How can a small helical protein grip a surface that mixes exposed hydrophobic loops with polar helical side chains? That is the problem posed by this site on the probable Fe(2+)-trafficking protein of Francisella tularensis subsp. tularensis. Its loops offer prolines, leucines and an aromatic ring to cover, while its helices carry amides and a lysine that need water or a polar partner.

Target sequence: MTKVFCKKYHQELDAIPFQPLPGELGKKIHNEISNKAWQAWLAHQTILINEYRLNLIEPKAKEFLKEEMHKFLFEGKEEKPEQFSEI

Starting binder, an 83-residue minibinder: SREERRLIREVERLLRAIREIRRMARGSRENRQTVAHLRMLRRVALEELRQGGGPIGEQRDLVEFLRERQRNIREWIERELAR

Predicted starting complex, target first:
């Protein structure tokens, strides 16, 4: 089982089995984030989508999720949810 | 375009095939979450392809990434089930 030093949990943990997103961001996450942290993000992302009723085609929703993902994985804190404007 | 329509058909095929993978993943919360995420990415990609306007090379690369990840997760779950 491949190990990575997880930036979220600050310890060596099992890696994500395969690159989770395309491109350079996906490579960064694969190299720096454990499977445990990634699975926690996926659960959190589902909550965000449902609570804010995000339409994932919309650029604002994609940007919001990308920002929230970065905060969750790399910044170590969870911001207070804000009501997402209906567009 | 003919290539955009081919890519659309490929993503539609991946979405149909993911049902079996979802059934295989029912015994593992982590696998269910991974498969659900991949399904979400496919649905977004399909809608973007149907709207058009993106560079065809990038669209092709994305579809190939999604195909490979679907194969990866299927093989991963099969190995876990064989234990």
């Amino acid at each position: 089982m491949t190990k990575v030093f997880c930036k979220k949990y600050h310890q060596e943990l099992d890696a994500i089995p395969f690159q989770p997103l395309p491109g350079e961001l996906g490579k960064k996450i694969h190299n720096e984030i454990s499977n445990k942290a990634w699975q926690a993000w996926l659960a959190h992302q589902t909550i965000l989508i449902n609570e804010y009723r995000l339409n994932l085609i919309e650029p604002k929703a994609k940007e919001f999720l990308k920002e929230e993902m970065h905060k969750f994985l790399f910044e170590g804190k969870e911001e207070k949810p804000e009501q997402f404007s209906e567009i | 375009s003919r290539e955009e329509r081919r890519l659309i058909r490929e993503v539609e095929r991946l979405l149909r095939a993911i049902r079996e993978i979802r059934r295989m993943a029912r015994g593992s919360r982590e696998n269910r979450q991974t498969v659900a995420h991949l399904r979400m990415l496919r649905r977004v990609a399909l809608e973007e392809l149907r709207q058009g306007g993106g560079p065809i090379g990038e669209q092709r690369d994305l579809v190939e990434f999604l195909r490979e990840r679907q194969r990866n997760i299927r093989e991963w779950i099969e190995r876990e089930l064989a234990r």

All structures and binding effects described here are computed, and none is measured. Each variant is made from the current lead and compared with it, beginning with the starting binder. Mutations are always in the binder.

## Variant 1

Do H37Y, L41Q, R69K and N72Q together help or harm binding?

Result: Neither, really, by prediction. The starting binder remains the current lead.

On helix 2, Tyr37 lies against the target's Trp38 and Leu42 as histidine does, while Gln41 trades a hydrophobic contact with target Leu21 for a hydrogen bond to the Pro20 backbone. On helix 3, Lys69 keeps target Phe18 and adds Gln19, but Gln72 only grazes Phe18. Gains and losses may cancel.

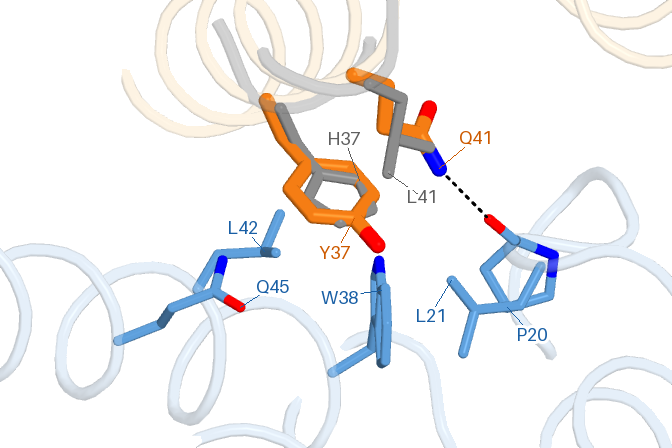
H37Y and L41Q, with old side chains in gray and new ones in orange, beside target Pro20, Leu21, Trp38 and Leu42 in blue. These views use one predicted model apiece and draw its polar contacts as dashes; the text follows the consensus of the predictions, so the two can differ.

## Variant 2

What happens to binding when the binder carries E30H, H37M and M40L?

Result: Predicted binding deteriorates, and the mutations are dropped.

His30 reaches target Phe84 but lacks glutamate's hydrogen bond to target Asn35. Met37 keeps the target's Leu42 and exchanges Trp38 for Gln45, while Leu40 meets target Leu56 as methionine does. Losing the Asn35 bond or the Trp38 contact could matter, but no single mutation can be blamed.

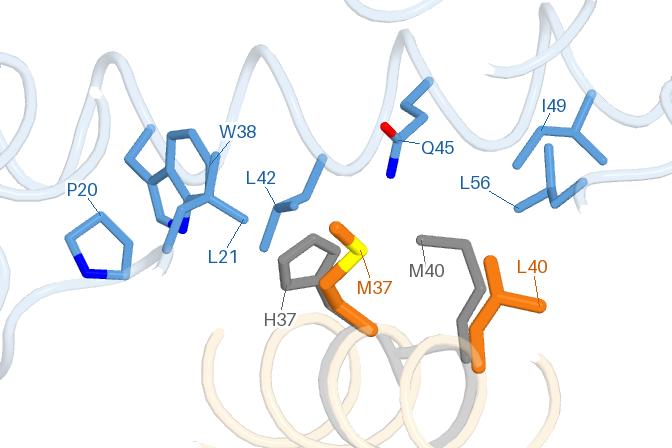
H37M and M40L near target Trp38, Leu42, Gln45 and Leu56.

## Variant 3

Does R69M strengthen the binder's hold on the target?

Result: No, modelled binding gets weaker, so Arg69 stays.

Arginine rests against target Phe18, whereas methionine settles on target Pro20. The binder's Asn72 also leaves Phe18, and its Glu30 and Val44 lose target Asn35 and Leu56, respectively. New contacts, including a hydrogen bond from binder His37 to the Pro20 backbone, apparently fail to compensate. Uncovering the aromatic ring is one plausible cost.

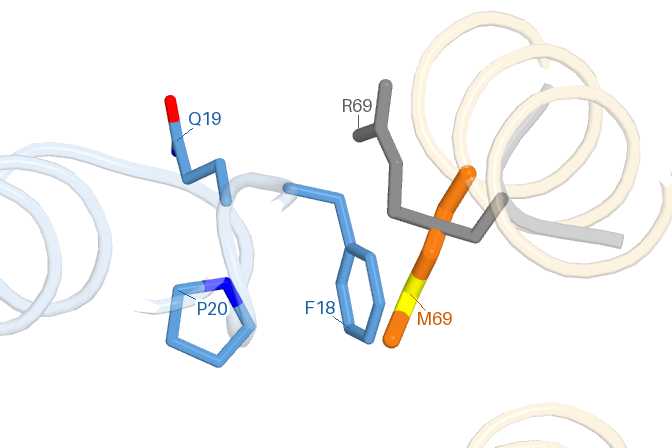
R69M beside target Phe18, Gln19 and Pro20.

## Variant 4

Claim: the variant with R26E, L62I and N72Q binds about as well as the current lead. True or false?

Result: True, they are predicted to bind about equally, and the lead is unchanged.

Binder position 26 has no lasting target contact in either form, and position 62 only brushes target Pro22. Gln72 is a longer amide than asparagine and here keeps the contact with target Phe18. Binder Arg69 gains a hydrogen bond to the target's Gln19 backbone, without evident net benefit.

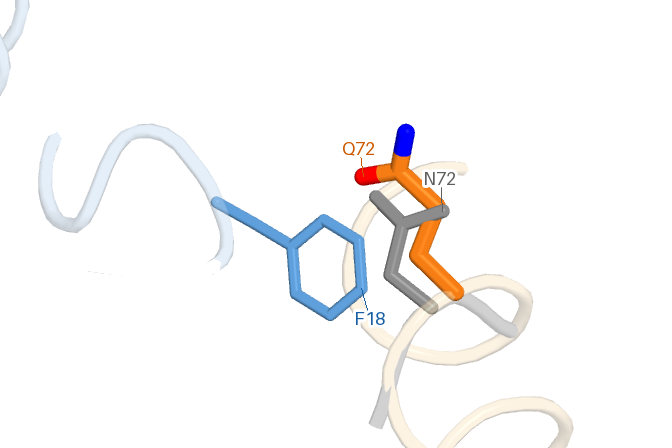
N72Q beside target Phe18.

## Variant 5

Do E4R, L62E and R69L help or harm binding?

Result: They help, by prediction, and all three pass into the new lead.

Leu69 stays on target Phe18, as arginine does and methionine does not. A branched hydrocarbon may fit the ring well, since hydrophobicity alone cannot explain the difference from methionine. Binder position 4 remains out of contact, and Glu62 gives up a faint touch on target Pro22. All three mutations alter charge, however, so leucine cannot take sole credit.

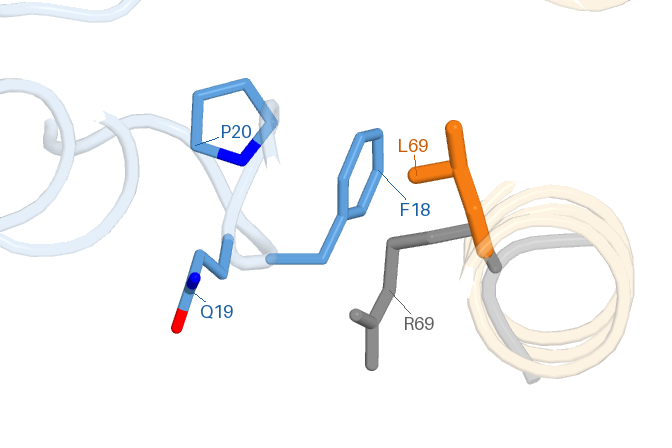
R69L with target Phe18, Gln19 and Pro20.

## Variant 6

What becomes of binding when the binder carries E48L?

Result: It is predicted to deteriorate sharply. Glu48 is retained.

In the current lead, this helix 2 glutamate lies against target Ile57 and forms a salt bridge with target Lys62. Leucine cannot pair with that charge, which probably explains the loss. The variant has no reliable modelled placement on the target, so its contacts cannot be interpreted.

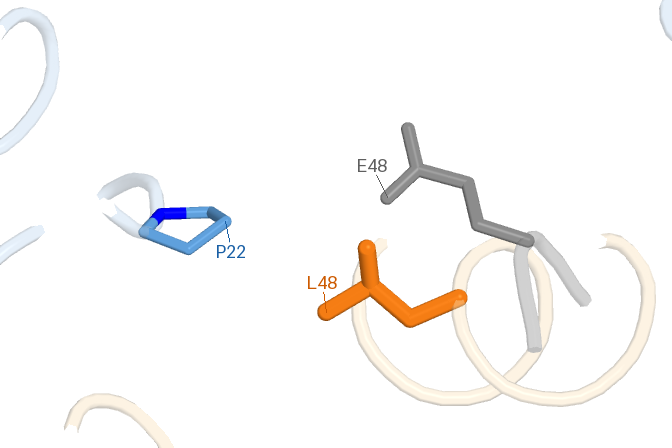
E48L, with the old binder overlaid on the new pose and target Pro22 drawn.

## Variant 7

Does H37N tighten the binder's grip?

Result: Yes, predicted binding strengthens slightly, and Asn37 joins the lead.

By this stage, binder His37 touches target Leu42 and hydrogen-bonds to target Gln45. Asparagine does both too. Its compact amide may fit a little more comfortably, but the contacts themselves do not explain the gain.

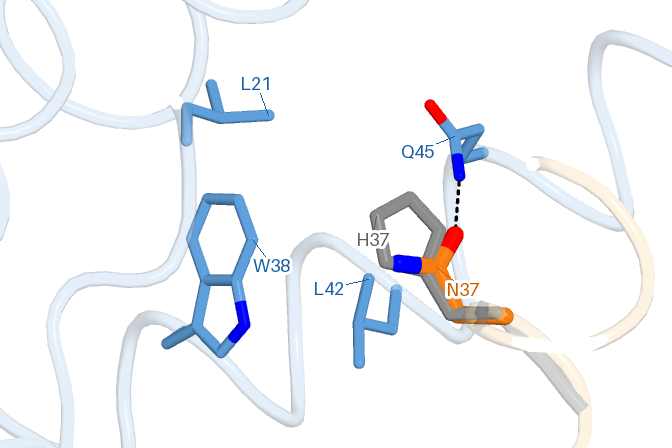
H37N among target Leu21, Trp38, Leu42 and Gln45.

## Variant 8

Claim: R42E, Q51R, G57D and N72K leave binding about equal to that of the current lead. True or false?

Result: False; the variant is computed to bind better, and all four mutations are carried forward.

Arg51 lies on target Ile57 and Lys72 on target Phe18, as their predecessors do. Their longer hydrocarbon stems may cover these hydrophobic residues while their charged tips stay in water. Binder positions 42 and 57 make no stable target contact before or after, though they could affect charge balance or helix stability. The individual contributions are unresolved.

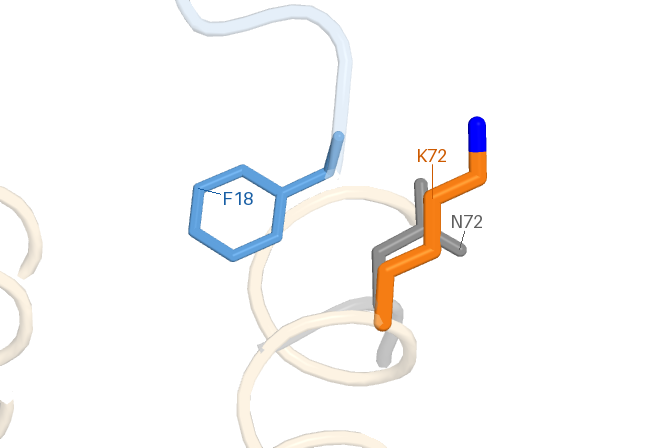
N72K next to target Phe18.

## Variant 9

Is binding helped or harmed by Q33Y, E47W, E48W and F65W?

Result: Harmed, and severely, in the prediction. None is kept.

In the current lead, Gln33 hydrogen-bonds to the target's Gln39 side chain and the backbone of Gln39 and Ala43. Binder Glu47 and Glu48 meet target Ile57, Glu48 pairs with target Lys62, and Phe65 covers the target loop from Pro20 to Pro22. With bulky aromatics in these places, no dependable pose emerges. The lost salt bridge echoes E48L, though crowding and lost hydrogen bonds may contribute.

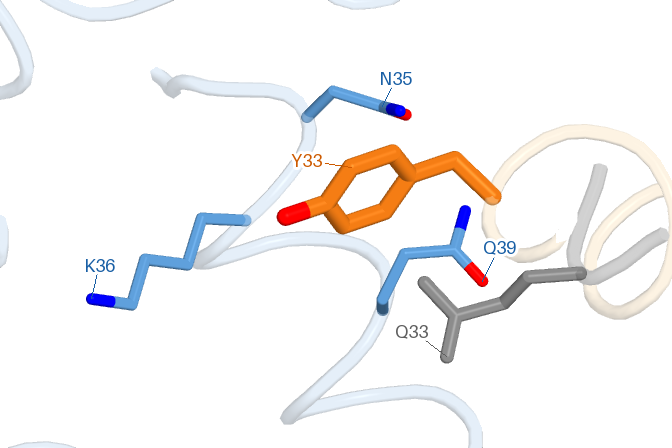
Q33Y, with the old binder overlaid on the new pose, near target Asn35, Lys36 and Gln39.

## Variant 10

What happens to binding with M40L, R51M, F65W and K72S?

Result: It is expected to stay level, so the current lead stands.

Leu40 keeps target Leu56 but loses Ile49, Met51 stays on target Ile57, and the short Ser72 scarcely reaches target Phe18. Trp65 still covers the target's Leu21 and Pro22, exchanging Pro20 for Gln19. Tryptophan is thus tolerated in this company, suggesting that it is not the main problem in variant 9.

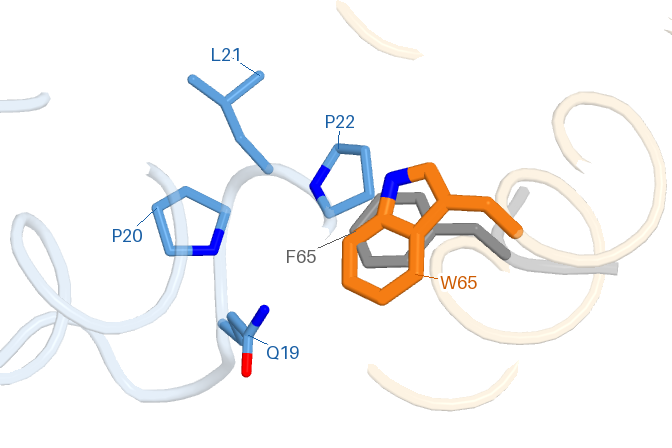
F65W beside target Gln19, Pro20, Leu21 and Pro22.

## Variant 11

Do N37Q, M40Y and W76K strengthen the hold on the target?

Result: No, modelled binding stays roughly where it is, and the mutations are set aside.

Gln37 preserves asparagine's contacts with target Leu42 and Gln45, as suits another amide. Tyr40 retains target Leu56 without Ile49, and Lys76 keeps target Pro17 while swapping Met1 for Phe18. Elsewhere, binder Arg51 gains a hydrogen bond to the target's Ile57 backbone and binder Gln33 loses its bond to target Ala43. These exchanges may balance.

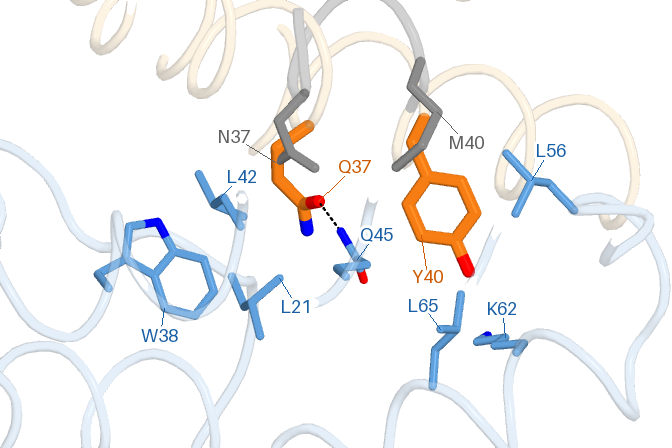
N37Q and M40Y near target Leu42, Gln45 and Leu56.

## Variant 12

Claim: the current lead binds about equally with or without I21V, L41M, A45L and Q59L. True or false?

Result: True, as computed. The lead does not change.

None of these binder positions has a persistent target contact in the current lead. After mutation, only Met41 comes close, skimming target Leu21. Extra hydrophobic surface presumably offers little when it does not meet the target.

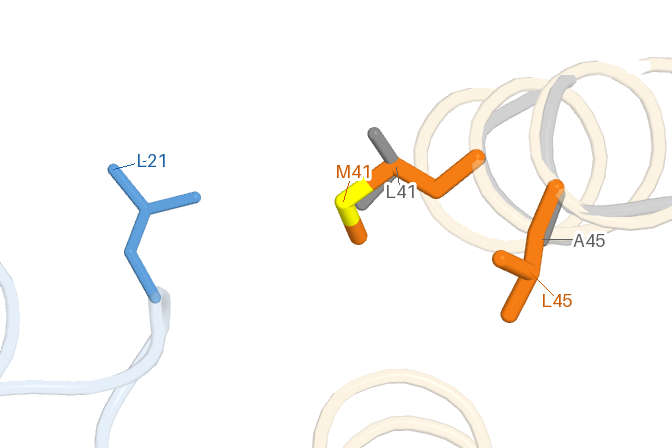
L41M and A45L with target Leu21.

## Variant 13

Does E30Q help or harm binding?

Result: Neither, according to the prediction, and Glu30 stays.

Like glutamate, glutamine at this helix 2 position hydrogen-bonds to target Asn35 and rests against target Gln39. An amide oxygen can accept a hydrogen bond much as a carboxylate does, so the negative charge appears dispensable here.

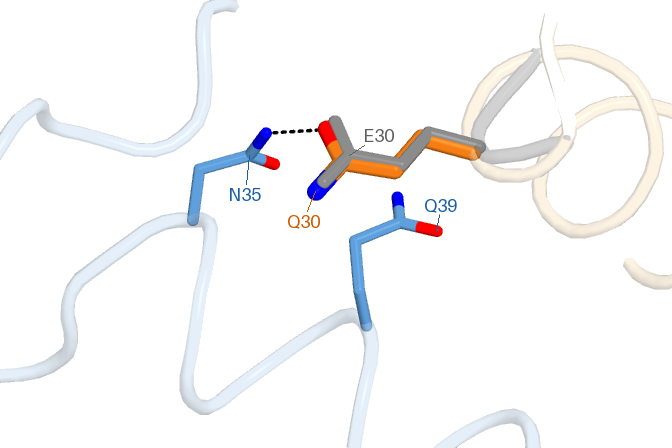
E30Q beside target Asn35 and Gln39.

## Variant 14

How does binding respond when the binder carries V44Y?

Result: Predicted binding probably deteriorates, and Val44 is kept.

Valine on helix 2 sits against target Leu56. Tyrosine keeps that contact, hydrogen-bonds to the Leu56 backbone and reaches target Lys62. Other contacts shift, however: despite some gains, the binder's Glu30, Gln33 and Met40 lose interactions with target Asn35, Ala43 and Ile49, respectively. The larger ring may nudge the helix out of position.

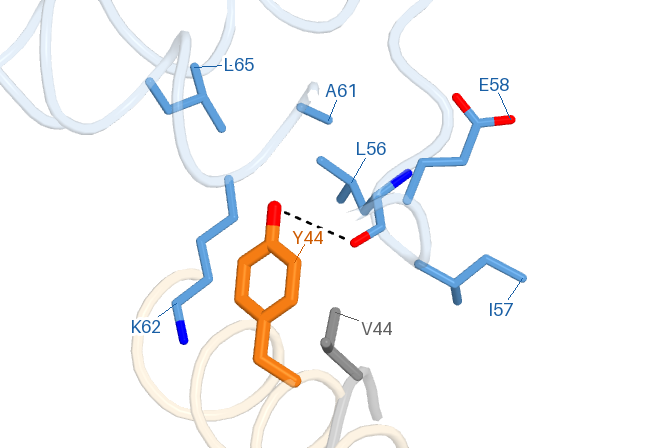
V44Y near target Leu56, Ile57 and Lys62.

## Which design is best overall?

Variant 8 is the best, with far better predicted binding than the start and a confidently modelled interface. It carries E4R, H37N, R42E, Q51R, G57D, L62E, R69L and N72K.

Final sequence: SRERRRLIREVERLLRAIREIRRMARGSRENRQTVANLRMLERVALEELRRGGGPIDEQRDEVEFLRELQRKIREWIERELAR

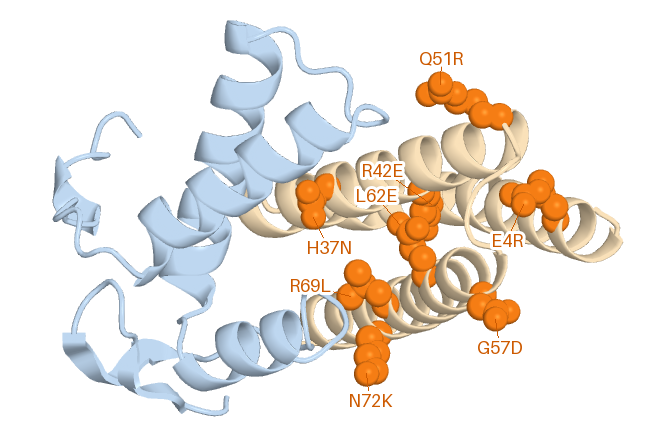
The final complex, with the target in pale blue, the binder in pale orange and side chains that differ from the start as orange spheres.

## What does this target want from a binder?

At one end of binder helix 2, the predictions favor hydrogen-bonding side chains: glutamate or glutamine at 30 for target Asn35, Gln33 and Thr34 for target Gln39, and an amide at 37 for target Gln45. Farther along, Met40 and a compact Val44 cover target Leu56, while Glu47, Glu48 and Arg51 lie against target Ile57. The clearest single preference is for Glu48, the charged partner of target Lys62.

On binder helix 3, they favor hydrocarbon surface against the target's proline-rich loop. That means an aromatic at 65 for target Leu21 and Pro22, with Leu69, Lys72 and Ile73 around target Phe18. Binder Trp76 meets target Met1 and Pro17, though lysine is tolerated there alongside other mutations. Support for Leu69, Arg51 and Lys72 comes only from combined changes.

The predictions argue against a hydrophobic residue at binder position 48, methionine at 69, several large aromatics in place of polar contacts and, less certainly, tyrosine at 44.